# Designing a minibinder for a yippee-like protein

The target is Protein yippee-like, from Pentapetalae.

Target sequence: MGSVVNLEGKIYSCKHCRTHLALSEDIISKSFHTVNGKAYLFNKVVNISVGVHEEKMMMTGMYTVADIFCVGCGSIVGWRYETAHEKAQKYKEGKSVLQRIKISGPDGSNYGSDADDA

Starting binder: GIPVKKLDKLLKSVSTESESKPPTAKDFAKIIRGMAKDEGFSKKDRRQLARVARKAHRRYFAKGKSLAETLAGIREEIIREN

Backbone model:
């Protein structure tokens, strides 16, 4: 058991329990589109627990991935790429995806489902 | 029709900035429609892209072809419909 890490700066937090998850400065991409709506790819995420590593054929190719969960409330918040088989996808290795619908932004903004975009 | 350069930018974005567990045809089309909206495609063009995406998913991705092959199928069909 470790203490919850408290971040300083422009913080993304778990929508449910407000646990700090990531900093804006660690965003690699805000443009990720997933079936659950938009997501942000982060270089580093804190205060998460990592689920079972599974080899999966994702839309963009074969990876080893794990779900990630907020340590404050146990909510699934996204996934982490462990390895990527496709050369074009290697930049994702070691990076984490946070679903926008699972997080609150630095100014307290909520992110709605991208389903209203249909 | 959809300008080829704009289409190519969208398809590149799908290959580098989208992700899903193995998507259904509906999920695949939803992802493409959402990206097309962010890149400024009209509602008419987004509907066309979504329809063609579902068709390409069934023809290619569902049959075990790669995302790259599936996106090439989308490109070919859009150009044919232009």
């Amino acid at each position: 058991m470790g203490s919850v890490v408290n971040l300083e700066g422009k913080i993304y937090s778990c929508k449910h329990c407000r646990t700090h998850l990531a900093l804006s400065e660690d965003i690699i991409s805000k443009s990720f589109h997933t079936v659950n709506g938009k997501a942000y790819l982060f270089n580093k995420v804190v205060n998460i627990s990592v689920g079972v590593h599974e080899e999966k054929m994702m839309m963009t190719g074969m990876y080893t991935v794990a779900d990630i969960f907020c340590v404050g409330c146990g909510s699934i918040v996204g996934w982490r790429y462990e390895t990527a088989h496709e050369k074009a996808q290697k930049y994702k290795e070691g990076k984490s995806v946070l679903q926008r619908i699972k997080i609150s932004g630095p100014d307290g903004s909520n992110y709605g489902s991208d389903a209203d975009d249909a | 029709g959809i300008p080829v350069k704009k289409l190519d930018k969208l398809l590149k974005s799908v290959s580098t900035e989208s992700e899903s567990k193995p998507p259904t045809a509906k999920d695949f089309a939803k992802i493409i429609r959402g990206m097309a909206k962010d890149e400024g495609f009209s509602k008419k063009d987004r509907r066309q892209l979504a329809r063609v995406a579902r068709k390409a998913h069934r023809r290619y991705f569902a049959k075990g072809k790669s995302l790259a092959e599936t996106l090439a199928g989308i490109r070919e069909e859009i150009i044919r419909e232009n």

All structures and outcomes here are computed predictions, and none has been checked by experiment.

1. How is predicted binding affected by K30Y? Positively. Lys30, in the binder's second helix, hydrogen-bonds to the backbone of target Val35, whereas Tyr30 rests against that valine. A broad ring plausibly suits this nonpolar spot better than a flexible, charged chain. Binder Leu67 also gains contact with target Met59, while binder Glu17 loses its hydrogen bond to target Ser31. The variant becomes the parent sequence, the best design so far, on which further changes are made.

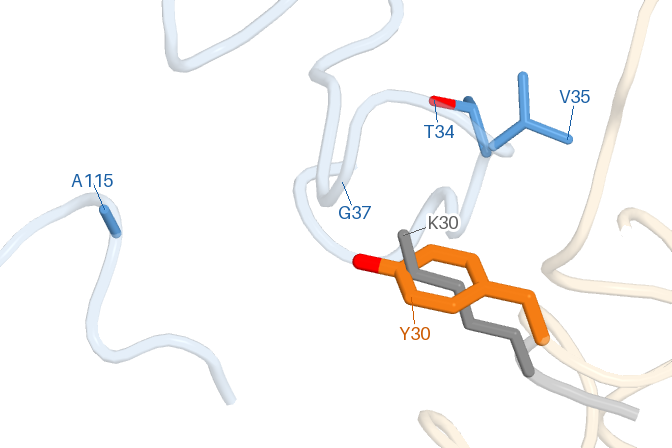
K30Y beside target Thr34, Val35, Gly37 and Ala115, with the old side chain gray, the new one orange and target residues blue. Here and below, any dashes link polar atoms that lie close in one sampled model; the description keeps to bonds found in a majority of the models.

2. Does S15L+S18N+K21F make this a weaker binder? Yes, it is predicted to be weaker. Binder Ser15 and Ser18 only graze the target, but Lys21 lies against target Met58 and forms a salt bridge with target Asp67. Phenylalanine cannot supply that charge pairing. The variant has no reliable placement on the target, however, so the cause stays uncertain.

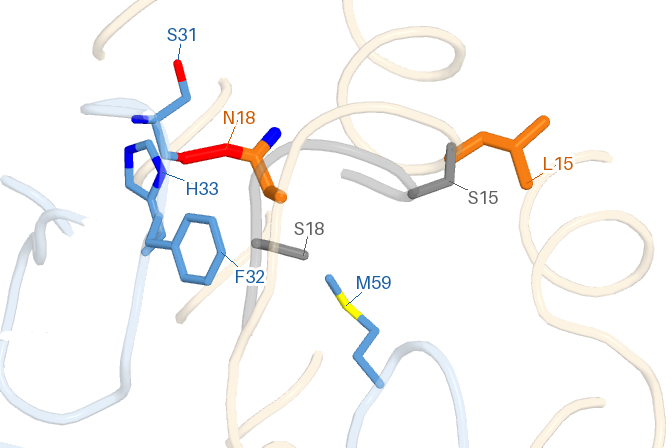
S18N and S15L with target Ser31, Phe32, His33 and Met59.

3. Does S15A+S18R+P23I compromise recognition of the target? Yes, severely in the prediction. Binder Pro23 normally touches target Met59, and its ring restricts the backbone of the binder's loop. Losing that stiffness, or fitting a long arginine at position 18, could disturb the loop, but the modelled complex is too uncertain to tell.

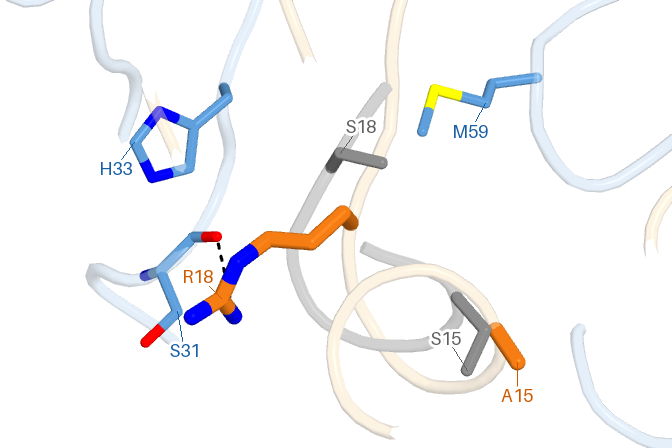
S18R and S15A with target Ser31, His33 and Met59.

4. Where does S15A+S18Q+F61K land relative to the parent sequence? Far below it in predicted binding. Phe61, in the binder's third helix, leans on target Met59, and lysine would put a charge beside that greasy side chain. Again no trustworthy arrangement emerges. Trials 2 to 4 all replace both binder serines, so those shared losses may matter too.

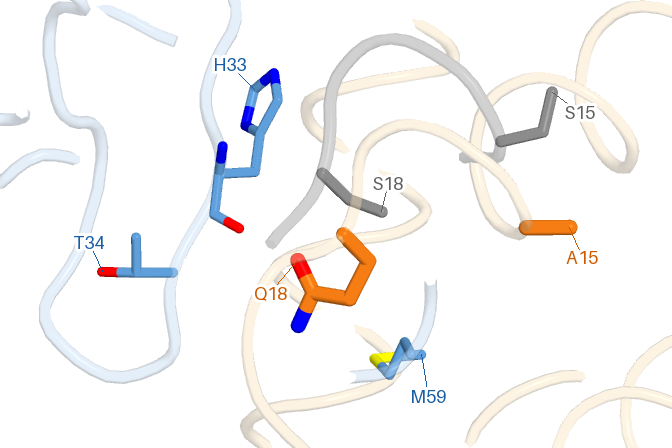
S18Q and S15A with target His33, Thr34 and Met59.

5. How is predicted binding affected by P22K? It isn't, really. Binder Pro22 just brushes target Met57 and Met58, and lysine just brushes Met57, so little is exchanged. New contacts from binder Glu17 to target Phe32 and from binder Ser18 to target Met59 bring no clear benefit. The parent sequence stays.

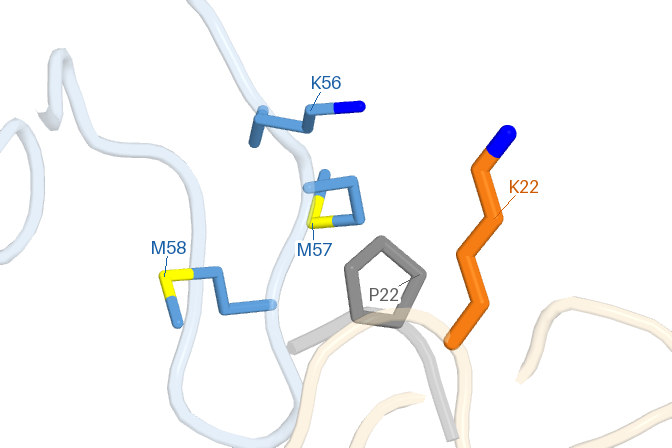
P22K with target Lys56, Met57 and Met58.

6. Is the binder weakened by E17Q+E19D+D27Q? No, it is predicted to be much stronger. In the binder's loop, Gln17 keeps the hydrogen bonds to target Ser29 and the His33 backbone. Asp19 retains glutamate's salt bridge to target Lys92 and its hydrogen bonds to Thr60, Tyr81 and the nearby backbone, while adding one to Tyr63 and leaving Trp79. Binder Gln27 touches target Val35 as aspartate did. The shorter acid may fit its polar site more neatly, and removing charge beside a valine may help, but neither effect is isolated. All three changes are carried forward.

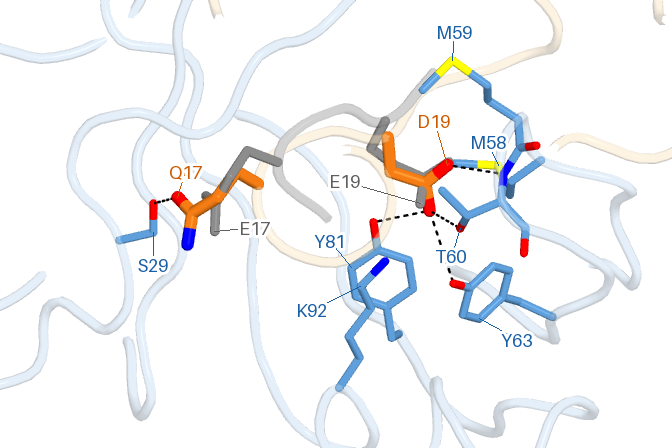
E19D and E17Q with target residues including Ser29, Thr60, Tyr63, Tyr81 and Lys92.

7. Does P22K compromise recognition in this new parent sequence? Yes, predicted recognition declines. Binder Pro22 now sits firmly against target Met57, which lysine hardly reaches. Binder Ser20 also loses target Val35, although binder Lys21 gains contact with target Lys56. The proline seems to have more to lose here than in trial 5, and it stays.

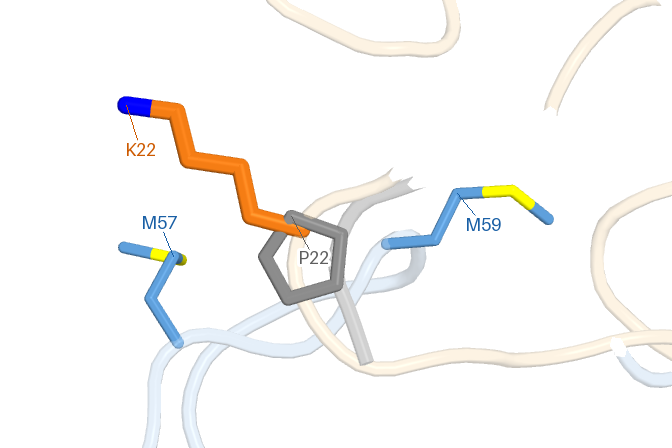
P22K with target Met57 and Met59.

8. Where does S20A+K21D+P22K land relative to the parent sequence? Above it in predicted binding. Binder Ala20 keeps serine's backbone hydrogen bond to target Met59, and trades contact with Thr34 and Val35 for contact with that methionine. Binder Lys21 lay against target Val35, whereas Asp21 meets Met58 and forms a salt bridge with target Lys56. Binder Lys22 remains peripheral. Since P22K alone hurt this same parent sequence, the gain probably comes from one or both of its companions, with the new charge pair an appealing explanation. All three are kept.

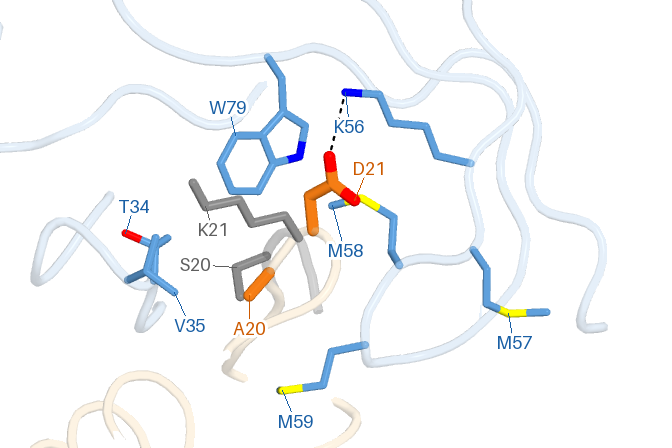
S20A and K21D with target residues including Val35, Lys56, Met58 and Met59.

9. How is predicted binding affected by Q17S+P23I+Y30L? Very negatively. Binder Ser17 keeps the backbone bond to target His33 but loses the one to Ser29, presumably for lack of reach. Binder Leu30 gives up tyrosine's contacts with target Val35, Gly37 and Ala115. Binder Ile23 adds target Val35 to the Met59 contact that proline made, evidently without compensating.

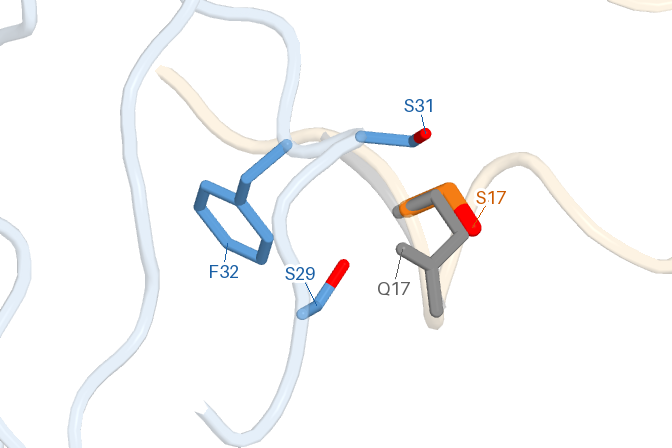
Q17S with target Ser29, Ser31 and Phe32.

10. Does Q17V+Q27F+K43R make this a weaker binder? Yes, much weaker by prediction. Valine's side chain cannot reproduce the hydrogen bond from binder Gln17 to target Ser29, and Phe27 brings extra bulk to where glutamine meets target Val35. Binder Lys43 has no lasting contact to lose. With the variant's position unresolved, these are only possible explanations.

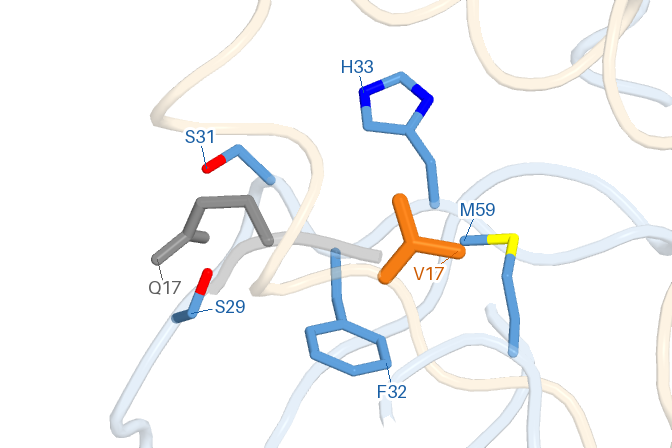
Q17V, laid onto the parent sequence's pose, with target Ser29, Ser31, Phe32, His33 and Met59.

11. Does V14S+D21N+K22E compromise recognition of the target? Yes, predicted recognition falls sharply. Binder Asn21 still touches target Met58 but loses aspartate's salt bridge to Lys56. Binder positions 14 and 22 only skim the target before and after. Asparagine is about the size of aspartate, so the result suggests that charge matters at position 21, although the other changes may contribute.

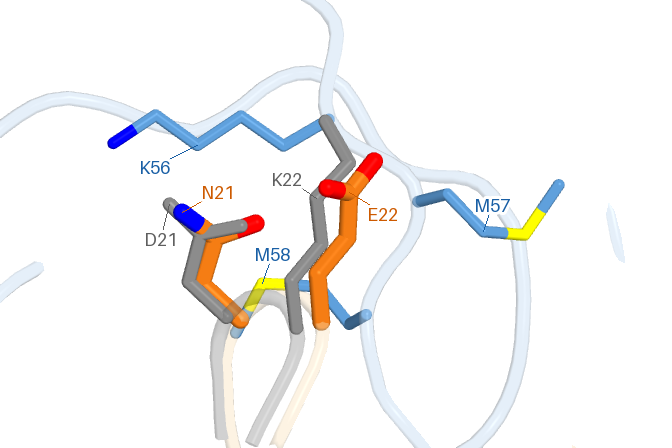
D21N and K22E with target Lys56, Met57 and Met58.

12. Where does D19E+I31L+K37E land relative to the parent sequence? Far below it in predicted binding. Binder Glu19 preserves aspartate's interactions and also reaches target Trp79 and Tyr63. Binder Leu31 adds target His33 and Met59 to isoleucine's Thr34 contact. Meanwhile, binder Tyr30 loses target Val35, and Glu37 replaces a lysine on the fringe of target Asp116 and Asp117, possibly introducing repulsion. The contacts do not readily explain so large a drop, and more of them need not mean a better fit.

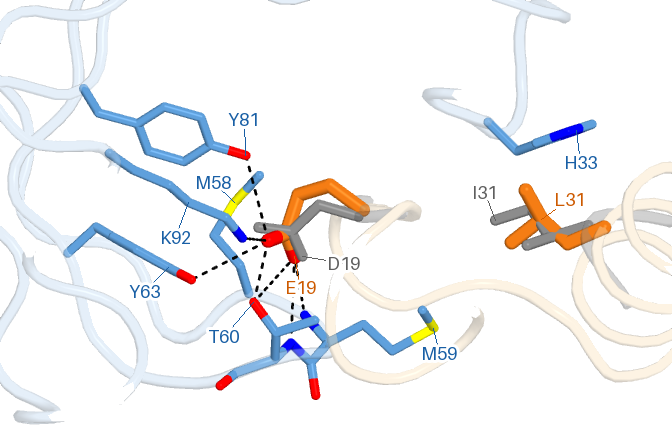
D19E and I31L with target residues including His33, Met59, Thr60, Tyr81 and Lys92.

13. How is predicted binding affected by M35V+R46H+F61Y? Positively. Binder Val35 touches target His33 as methionine did, and binder Tyr61 keeps an aromatic ring against target Met59, which binder Leu67 now also meets. Binder His46 abandons arginine's salt bridge to target Asp117, so that pairing appears dispensable. The contacts offer no clear reason for the gain. All three changes join the parent sequence.

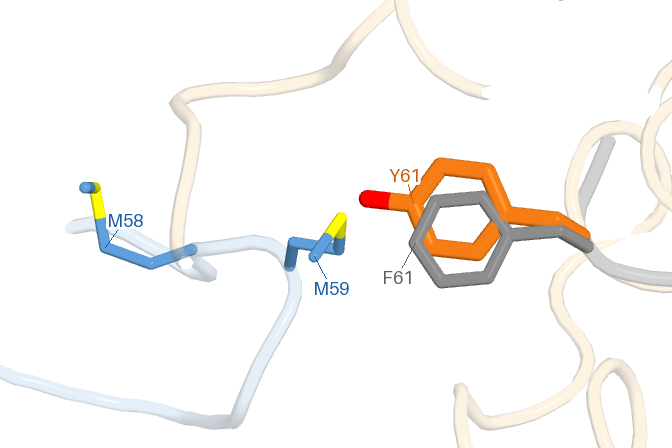
F61Y with target Met58 and Met59.

14. Is the binder weakened by P23A+Y30K+I31M? Yes, greatly, according to the prediction. Binder Lys30 loses tyrosine's hold on target Val35 and Gly37, in keeping with trial 1. Binder Met31 only grazes the target, where isoleucine sat against Thr34 and Met59. Binder Ala23 still touches Met59, but binder Asp19 loses its hydrogen bonds to the backbone of target Met59 and Thr60. Both helix and loop seem less well seated.

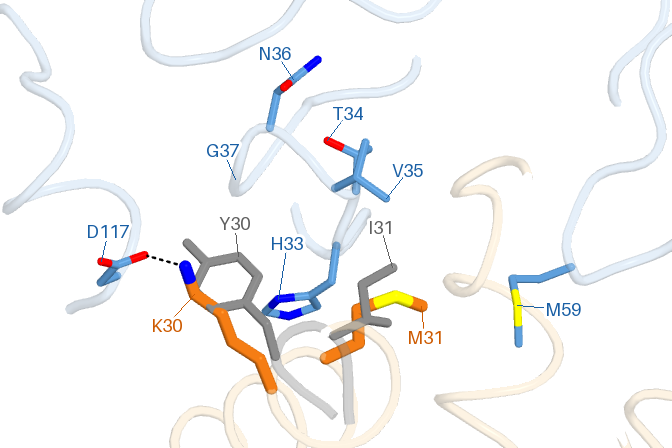
I31M and Y30K with target residues including His33, Thr34, Val35, Gly37 and Met59.

15. Does S15A+K22H+F28A compromise recognition of the target? Yes, badly in the prediction. Binder Ala15 gains a backbone hydrogen bond to target Gln89, and His22 is as marginal as lysine was. The evident loss is binder Phe28, whose ring lies against target Met59, a contact that alanine fails to keep. Removing that ring is the likeliest cause, and it could also loosen the binder's own fold.

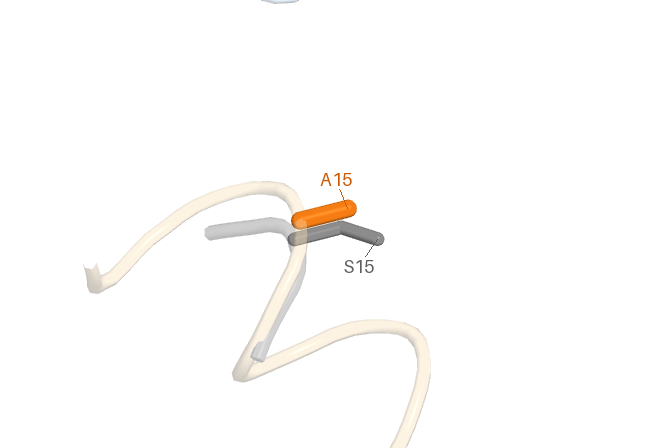
S15A, with no target residue close enough to be drawn.

16. Where does V14Y+K37I+D38N land relative to the parent sequence? Far below it in predicted binding. Asp38, in the binder's second helix, hydrogen-bonds to target His33 and pairs with target Lys38. Neutral asparagine loses both and bonds to Ser31 instead, which may account for much of the decline. Binder Tyr14 gains a firmer contact with target Met59, while Ile37 loses lysine's faint one with Asp116. Binder Tyr30 also slips off target Val35.

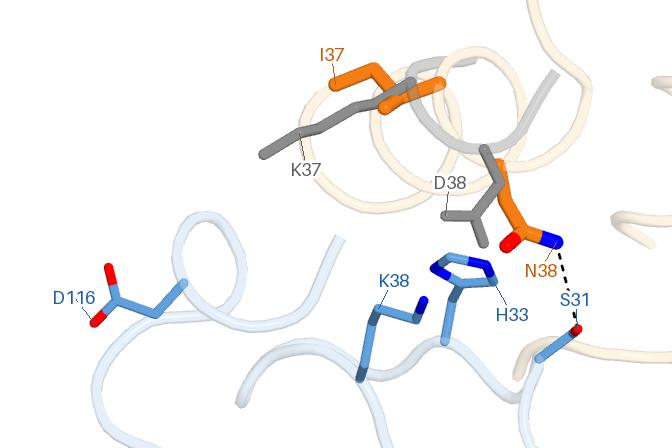
D38N and K37I with target Ser31, His33, Lys38 and Asp116.

17. How is predicted binding affected by D19E+Y30F+D38M? Very negatively. Binder Phe30 keeps tyrosine's contacts with target Val35 and Gly37, and Glu19 again extends to Trp79 and Tyr63. Binder Met38 lies against target Ser31 and His33, but supplies neither aspartate's hydrogen bond nor its salt bridge. That echoes trial 16, although the return of glutamate echoes trial 12, and either could be costly.

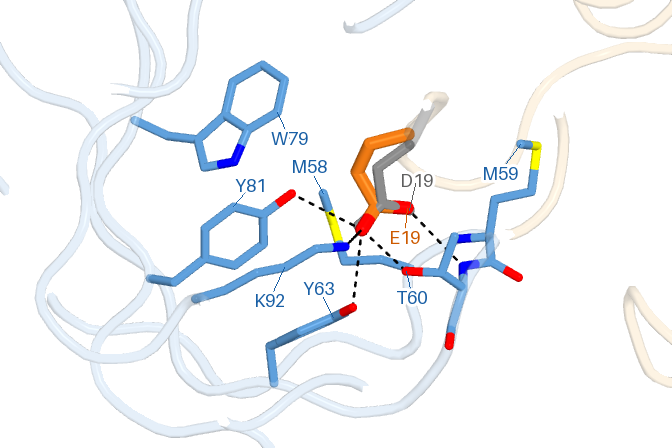
D19E with target residues including Thr60, Tyr63, Trp79, Tyr81 and Lys92.

18. Does S15Q+D19S+D38Y make this a weaker binder? Yes, it is predicted to be far weaker. Besides replacing the peripheral binder Ser15, it removes the acids that pair with target Lys92 and Lys38. Neither serine nor tyrosine can stand in for those charges, a plausible cause, though the variant cannot be placed well enough to inspect its contacts.

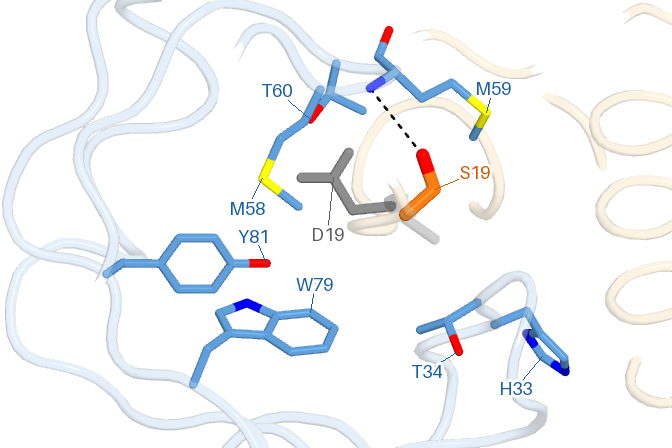
D19S with target residues including His33, Met59, Thr60, Trp79 and Tyr81.

The best design overall comes from trial 13 and carries E17Q+E19D+S20A+K21D+P22K+D27Q+K30Y+M35V+R46H+F61Y. Its interface is modelled with confidence, and its predicted binding is far better than the starting binder's.

Final binder: GIPVKKLDKLLKSVSTQSDADKPTAKQFAYIIRGVAKDEGFSKKDHRQLARVARKAHRRYYAKGKSLAETLAGIREEIIREN

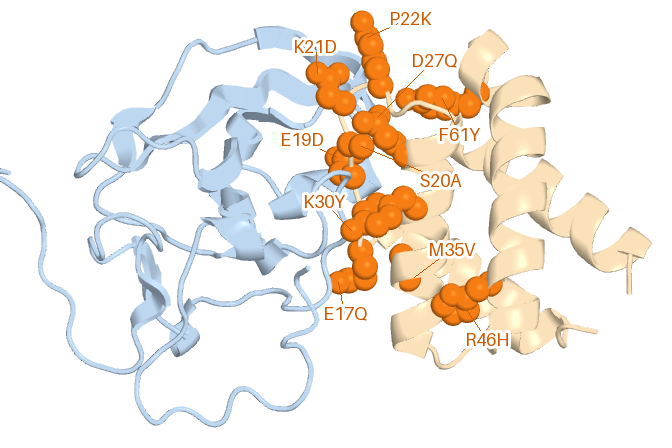
The whole final complex, with the target pale blue, the binder pale orange and side chains that differ from the start as orange spheres.

What does this target want from a binder? The predictions favor a loop, at binder positions 17 to 21, whose backbone hydrogen-bonds to target His33 and Met59. At its center, Asp19 pairs with target Lys92 and bonds to Thr60 and Tyr81. Gln17 reaches target Ser29, and small Ala20 fits against Met59. Acids are also favored at binder positions 21 and 38, facing target Lys56 and Lys38.

Around these polar anchors, the predictions favor nonpolar and aromatic surfaces. Binder Pro23, Phe28, Ile31, Tyr61 and Leu67 gather around target Met59, binder Tyr30 and Gln27 cover target Val35, and binder Val35 meets target His33.

The predictions discourage neutralizing the acids at binder positions 19, 21 and 38, lengthening Asp19, shortening Gln17, removing the rings at 28, 30 and 61, or replacing Ser15 and Ser18 together. The benefit of Tyr30 is shown by a change made alone, while most other preferences are inferred from grouped changes and are less certain.